# Mutating a nanobody against a MafI family immunity protein

The target is a MafI family immunity protein from Actinomycetes.

Target sequence: MDFRQAQADILALLDESPITSSDVRSDVRELVQVGEIGLAFDTICSWLFEDSLAISRSFYERLRVLANDLEEPAAVERLDELVVD

Starting nanobody, numbered sequentially along the chain: QVQLVESGGGLVQPGGSLRLSCAASGFSLDSGRSGYTGWFRQAPGQGLEAVAAINAGNGRTYYADSVKGRFTISRDNSKNTLYLQMNSLRAEDTAVYYCAALPGFFSLNYERWDYWGQGTLVTVSS

The predicted pose of the binder on its target:
Amino acid sequence: MDFRQAQADILALLDESPITSSDVRSDVRELVQVGEIGLAFDTICSWLFEDSLAISRSFYERLRVLANDLEEPAAVERLDELVVD
Amino acid sequence: QVQLVESGGGLVQPGGSLRLSCAASGFSLDSGRSGYTGWFRQAPGQGLEAVAAINAGNGRTYYADSVKGRFTISRDNSKNTLYLQMNSLRAEDTAVYYCAALPGFFSLNYERWDYWGQGTLVTVSS
Repeated sequence: MDFRQAQADILALLDESPITSSDVRSDVRELVQVGEIGLAFDTICSWLFEDSLAISRSFYERLRVLANDLEEPAAVERLDELVVD
Repeated sequence: QVQLVESGGGLVQPGGSLRLSCAASGFSLDSGRSGYTGWFRQAPGQGLEAVAAINAGNGRTYYADSVKGRFTISRDNSKNTLYLQMNSLRAEDTAVYYCAALPGFFSLNYERWDYWGQGTLVTVSS
């Protein structure tokens, strides 16, 4: 995955996520801007998990695909528990 | 009660090396899925800059671009101590270095970091 595509993918993921905290969203955008794509992805996943934010099956599968592309499989551990049908 | 105590600062010549230590108490450096410990620095007349950090669970690291390849963050879990090995030091590395802890998600914004040491001065000068 090239770097600019990774940036766009993380920002789209953030925008479509159930995360509403302006502070968290700002922190993720800063990490993307300085090129810390892995940390940005980890932050999104960790926030979803710690706040128990419900996600769709399709959103979860996007997380899994991106986790694999970024070589971050641990970031999505137990996030399947957040899926609502 | 969380405490962070830095040591190891001092005067060093350009090109030299120094190892900073941060003794942590009240929490474990390696416990939890989330959480970061790391180093910030503040040069005279400047704001706080994130230098390096390490994740409690998976050991993921962050390094500022200005220190990549020269500084190494590490920890010794048996001593509950965080280290910053600083090699190839330059005059612009002169700053007060602070150990800090963030129980949650990583942030470059110093205001999100909950626990701070008192700082240790590093001076790089001929």

Every structure and every effect described here is computed, with nothing measured in the lab.

## Round 1: R60→Y

R60→Y, in the binder's CDR2, is predicted to impair binding. The arginine lies against target L39 and forms a salt bridge with target E72. Tyrosine cannot supply that charge, a plausible cause, although the mutant has no reliable pose to inspect. The starting design remains the parent sequence, on which the next mutation is made.

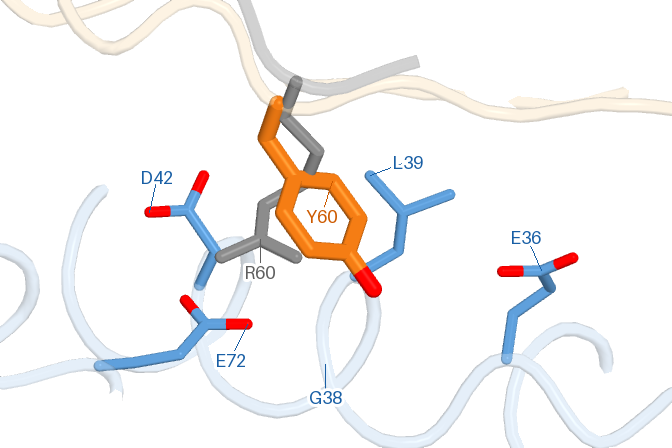
R60→Y near target E36, G38, L39, D42 and E72, with the old side chain gray, the new one orange and target residues blue. In every panel, a dashed line is a polar contact in that particular model; a bond that most other predictions lack is treated as absent in the text.

## Round 2: L108→H

L108→H, in CDR3, is expected to hurt and is dropped. Leucine rests on target E30, L31 and V34. The histidine mutant cannot be placed with confidence, but a polar ring probably suits this largely hydrophobic patch less well.

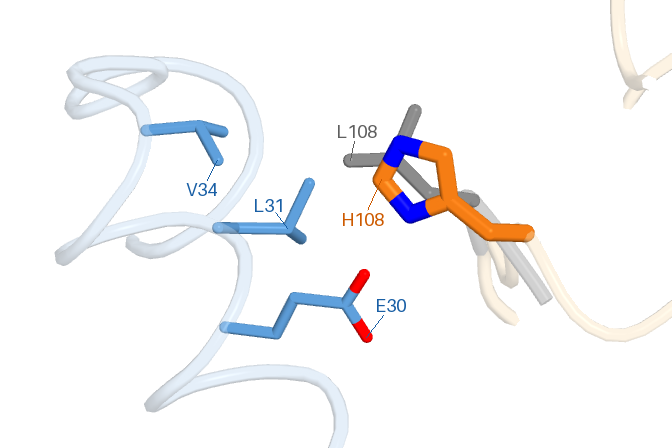
L108→H beside target E30, L31 and V34.

## Round 3: S34→N

With S34→N in CDR1, predicted binding is essentially unchanged. Serine only grazes target E50, and asparagine grazes target S46 and E50, so neither seems to contribute much in this background. The parent sequence keeps serine.

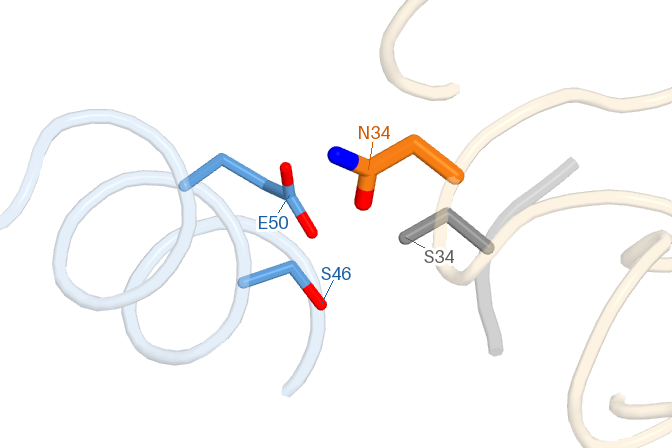
S34→N beside target S46 and E50.

## Round 4: R60→Y + S107→N

R60→Y + S107→N is predicted to be damaging and is discarded. It replaces both the arginine that pairs with target E72 and a CDR3 serine that hydrogen-bonds to target D27. No dependable pose emerges. Since R60→Y is unfavorable alone, the effect of S107→N remains unknown.

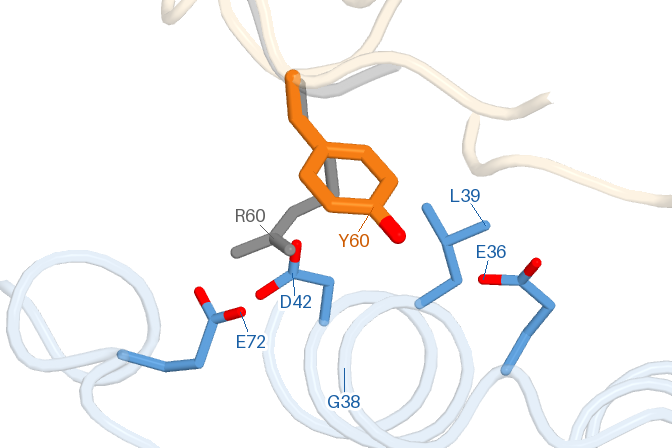
R60→Y, with the variant laid onto the parent's pose, near target E36, G38, L39, D42 and E72.

## Round 5: L108→V

Predicted binding is reduced by L108→V, so leucine stays. Valine is hydrophobic too, but shorter, and may fail to reach across target E30, L31 and V34. Its pose is uncertain, yet together with the histidine result it suggests that both shape and nonpolar character matter here.

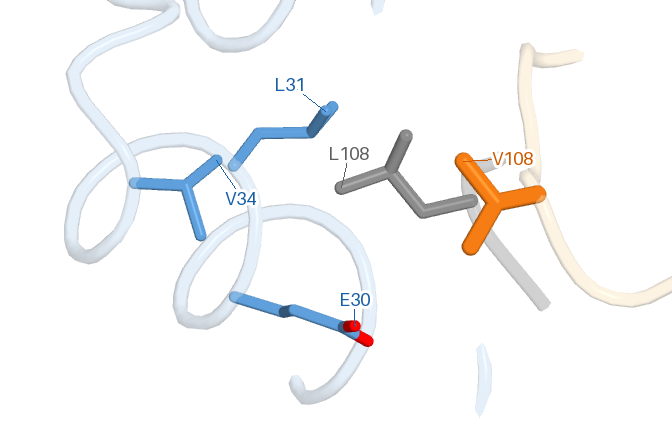
L108→V beside target E30, L31 and V34.

## Round 6: G104→N

G104→N, in CDR3, is predicted to improve binding greatly. Glycine has no stable contact with the target, whereas asparagine lies against target E50. Binder S34 also settles onto E50, while binder F105 gives up its contacts with target S46 and E50. The gain plausibly comes from surrounding this glutamate with polar side chains in place of an aromatic ring. N104 enters the parent sequence.

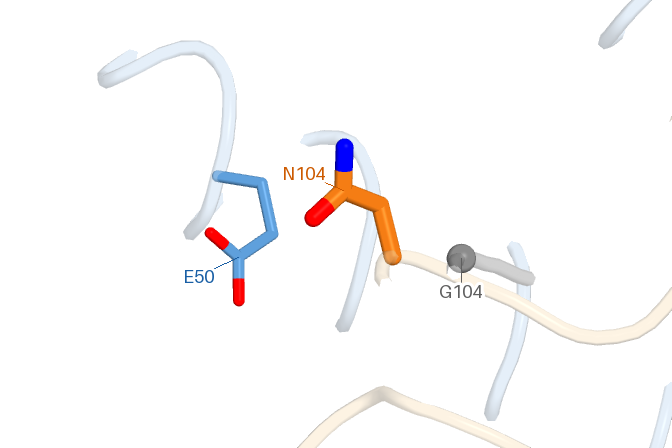
G104→N beside target E50.

## Round 7: S34→A + N104→H

S34→A + N104→H is expected to hurt badly, and neither mutation is kept. In the parent sequence, S34 now hydrogen-bonds to target S46 and E50, and N104 rests on E50. Alanine lacks the hydroxyl for those bonds, and histidine only brushes the two target residues. Loosening this polar cluster probably explains the loss, though the blame cannot be divided.

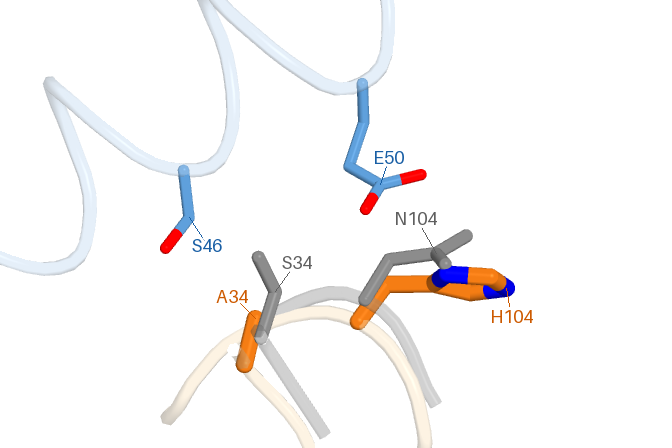
S34→A + N104→H beside target S46 and E50.

## Round 8: Y36→R + Y62→R

Y36→R + Y62→R, spanning CDR1 and CDR2, is predicted to be severely damaging. Both tyrosines cover target L39; Y36 also hydrogen-bonds to target D42, and Y62 touches target E36.

With two arginines, the nanobody adopts a different pose. R36 meets target W47 and E50 and pairs with D51, while R62 contacts target F49, E50 and S52 but sits near the like charge of target R78. The new polar contacts apparently cannot replace the aromatic cover over L39. The parent sequence stands.

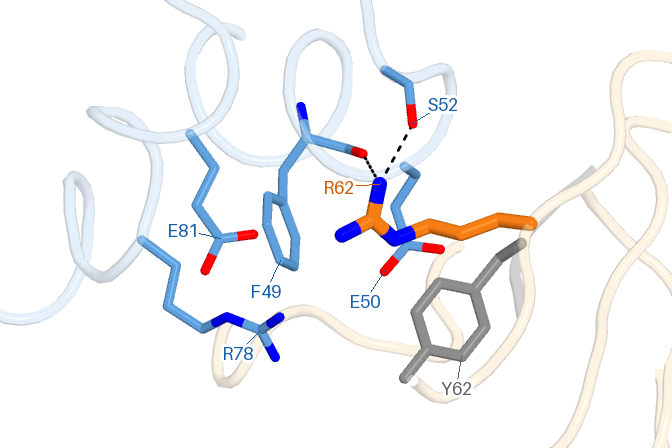
Y62→R, with the old binder laid onto the new pose, near target F49, E50, S52, R78 and E81.

## Round 9: Y36→W + R60→K

Y36→W + R60→K is predicted to be advantageous. Tryptophan stays on target L39 but loses the hydrogen bond to target D42. Lysine keeps the L39 contact and the salt bridge with target E72, and lies against E72 instead of target G38. Elsewhere, binder F105 gains contact with target V24, and binder S107 fits against target D27.

Both mutations conserve the local chemistry, one aromatic and one positive, and either may refine the fit. They are carried forward together.

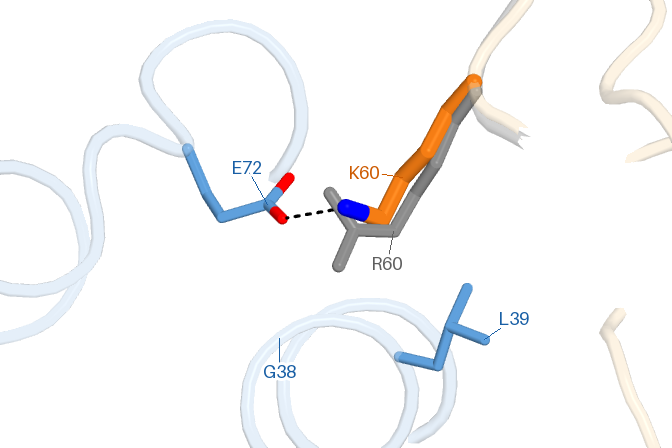
R60→K beside target G38, L39 and E72.

## Round 10: R33→Y

Predicted binding is sharply reduced by R33→Y in CDR1. Arginine lies along target F49 and E77 and hydrogen-bonds to the backbone of target A75 and E77, while tyrosine finds no lasting contact. Binder S34 and N104 also stop pressing on target E50, and binder F105 shifts from target V24 back to S46 and E50. R33 thus appears to steady the neighboring interface, and it is retained.

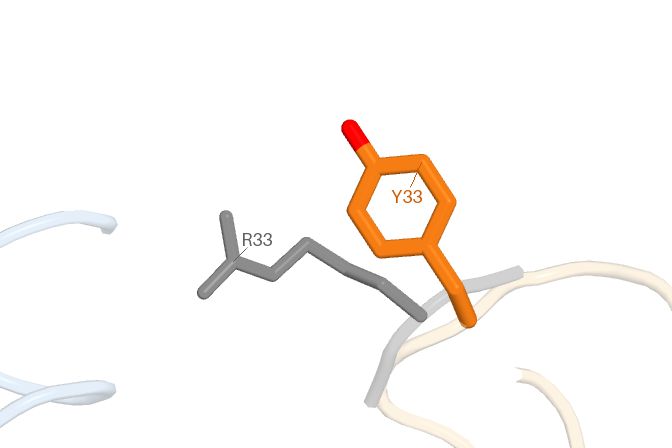
R33→Y, with the old binder laid onto the new pose and no target residue close enough to draw.

## Round 11: S34→G + N58→Q

S34→G + N58→Q is predicted to impair binding strongly and is set aside. Glycine loses serine's hydrogen bond to target E50, while the longer glutamine in CDR2 makes fuller contact with target A74. Binder R33 no longer rests on target E77, and binder K68 loses a salt bridge with target E36. The missing hydroxyl is a reasonable suspect, but the pair does not isolate it.

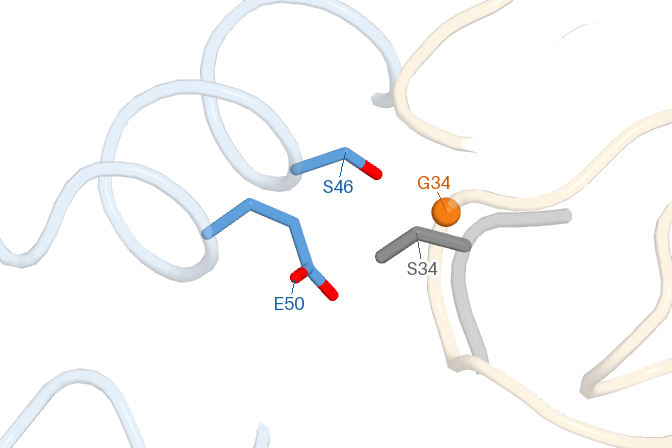
S34→G beside target S46 and E50.

## Round 12: R33→T

R33→T is expected to hurt greatly, so arginine stays. The short threonine merely skims target E50, making none of arginine's bonds to the target backbone at A75 and E77. As with tyrosine, binder S34 and N104 lose their hold on E50. Two very different replacements suggest that this position needs arginine's reach and hydrogen-bond donors.

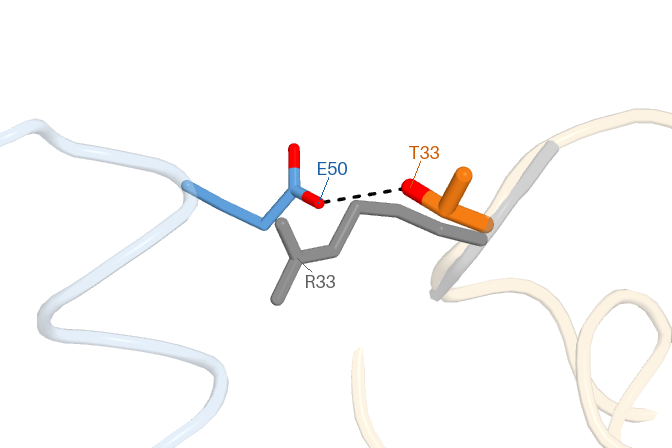
R33→T, with the old binder laid onto the new pose, near target E50.

## Round 13: N55→L + K60→R

With N55→L + K60→R, both in CDR2, predicted binding is reduced. N55 has no persistent target contact, and leucine only brushes target D42. Arginine regains target G38 and keeps the salt bridge with target E72, but binder R33 eases off target E77 and binder K68 parts from target E36. A nonpolar group near an acid may be costly, or lysine may fit better than arginine; the contacts do not decide. Neither mutation is kept.

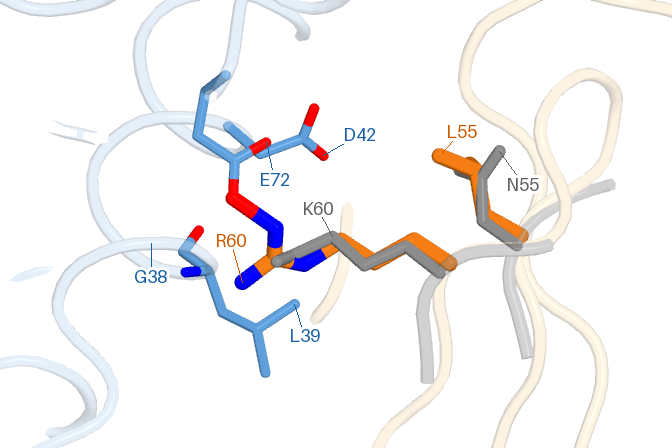
N55→L + K60→R near target G38, L39, D42 and E72.

## Round 14: F105→E

F105→E, in CDR3, is predicted to be highly damaging. Phenylalanine sits among target V24, T43 and W47. Glutamate keeps only T43 and brings a negative charge close to target D27. Backbone-mediated hydrogen bonds also disappear between binder F106 and target T43, and between binder R112 and target D23. Lost hydrophobic contact and charge repulsion probably act together, and F105 is retained.

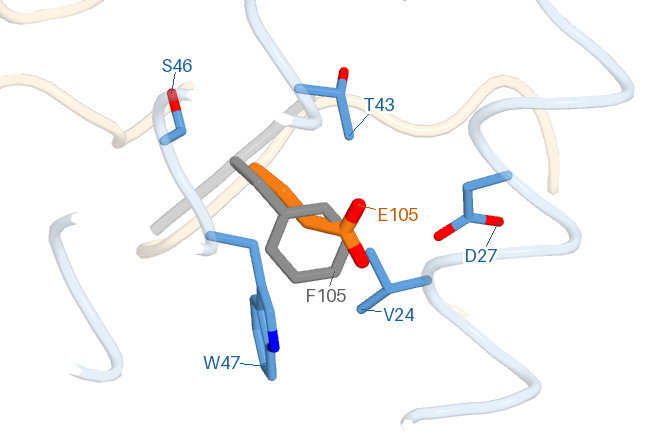
F105→E among target V24, D27, T43, S46 and W47.

## Round 15: L102→I + N104→R

L102→I + N104→R, both in CDR3, is expected to help. Position 102 makes no stable target contact with either side chain. R104 preserves the contact with target E50, adds a hydrogen bond to its backbone and forms a salt bridge with target D51.

A long, positive side chain suits these adjacent acids, so arginine is the likelier contributor, although it is not tested alone. Binder K68 loses its salt bridge with target E36, which suggests that this bridge is dispensable. Both mutations join the parent sequence.

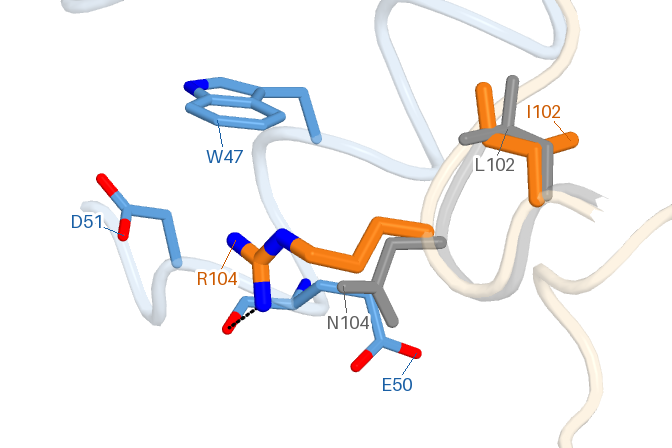
L102→I + N104→R with target W47, E50 and D51.

## Round 16: S34→N + Y62→H

S34→N + Y62→H is predicted to impair binding severely and is dropped. The local contacts do not explain this: asparagine hydrogen-bonds to both target S46 and E50, and histidine still touches target E36 and L39. Farther away, binder K60 leaves target L39, and binder S107 sits less snugly on target D27. The neutral result for S34→N in round 3 casts suspicion on Y62→H, but the parent sequence has changed since then.

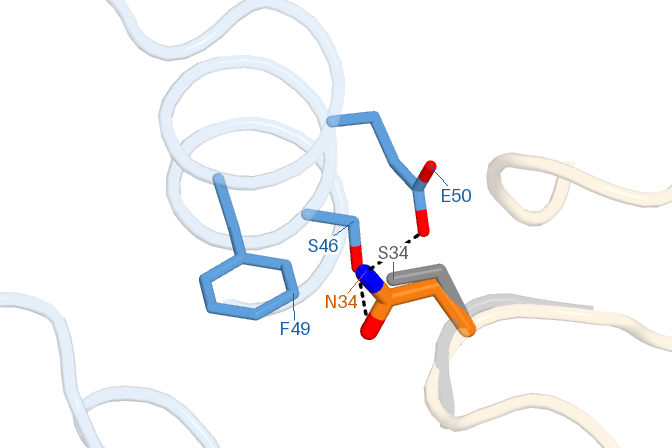
S34→N beside target S46, F49 and E50.

## Round 17: F105→L + N109→W

Predicted binding is greatly reduced by F105→L + N109→W in CDR3. Leucine removes the ring that meets target V24, T43 and W47, while tryptophan adds bulk where asparagine lightly touches target D27 and E30. Either could disturb the fit, and without a trustworthy pose the cause stays open. The parent sequence is unchanged.

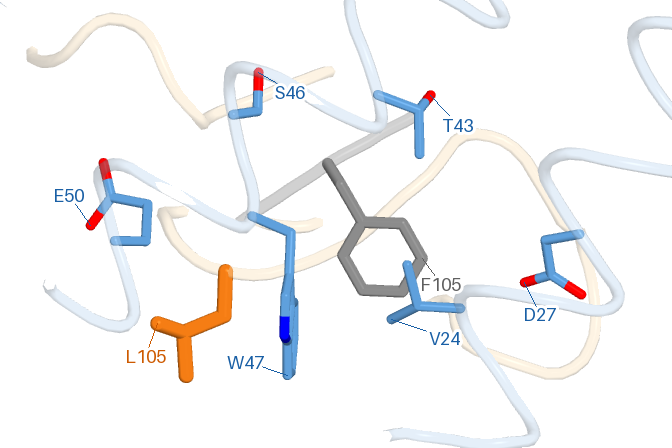
F105→L, with the variant laid onto the parent's pose, near target V24, D27, T43, S46, W47 and E50.

## Round 18: S34→Y + K60→N

S34→Y + K60→N is expected to hurt severely and is not adopted. Tyrosine spreads over target S46, F49 and E50 but loses the hydrogen bond to E50. Asparagine forfeits the contact with target L39 and the salt bridge with target E72.

Several CDR3 residues gain contacts, but binder R33 leaves target F49, and binder R104 and F106 lose hydrogen bonds to target E50 and T43, respectively. Additional surface contact seems a poor exchange for specific polar interactions.

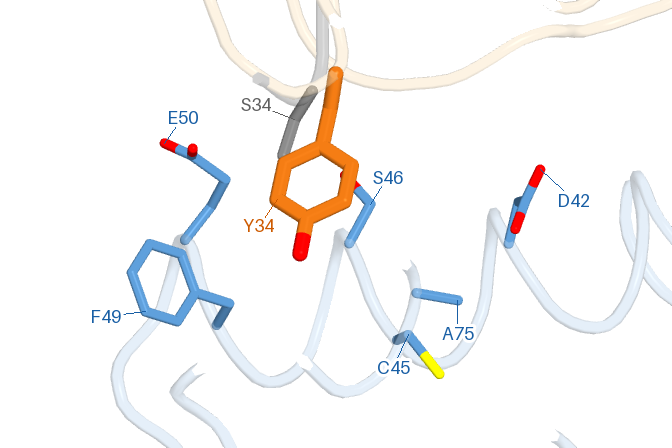
S34→Y among target D42, C45, S46, F49, E50 and A75.

## Round 19: K60→V + R112→W

K60→V + R112→W is predicted to be very damaging and is discarded. Valine loses touch with target L39 and E72. In CDR3, R112 forms salt bridges with target D23 and D27, whereas tryptophan lies against target D23, V24 and W47 with no charge to offer. Removing charge pairs at two separate sites probably outweighs the new hydrophobic contact, though each mutation's share is unknown.

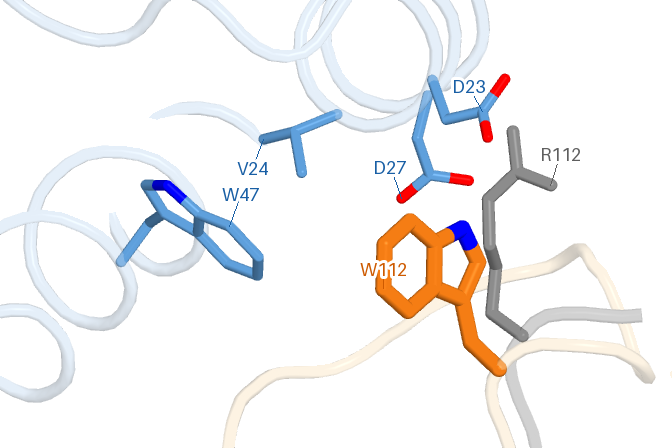
R112→W beside target D23, V24, D27 and W47.

## The final design

The best design is the parent sequence from round 15, which carries Y36→W + R60→K + L102→I + G104→R relative to the start. Its predicted binding is greatly improved, and its interface is modelled with confidence.

Final sequence: QVQLVESGGGLVQPGGSLRLSCAASGFSLDSGRSGWTGWFRQAPGQGLEAVAAINAGNGKTYYADSVKGRFTISRDNSKNTLYLQMNSLRAEDTAVYYCAAIPRFFSLNYERWDYWGQGTLVTVSS

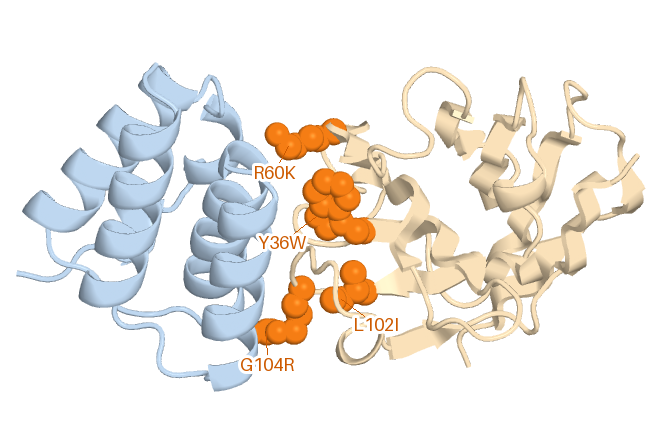
The final complex, with the target pale blue, the binder pale orange and side chains that differ from the start as orange spheres.

## What this target wants from a binder

The predictions favor positive side chains placed at particular target acids: binder K60 at E72, R104 at E50 and D51, and R112 at D23 and D27. They also favor arginine at binder position 33, where it reaches the target backbone at A75 and E77, and a small hydrogen-bonding serine at position 34 facing target E50.

On the hydrophobic surfaces, they favor aromatic binder residues W36, Y62 and F106 around target L39, and F105 against target V24, T43 and W47. Binder L108 suits target E30 and L31, beside the hydrogen bond from binder S107 to target D27.

Single mutations argue against tyrosine or threonine at binder position 33, tyrosine at 60, an acid at 105, and histidine or valine at 108. With less certainty about the cause, paired mutations argue against replacing S34 once it engages the target, swapping the aromatics over target L39 for arginines, and trading salt bridges for hydrophobic bulk.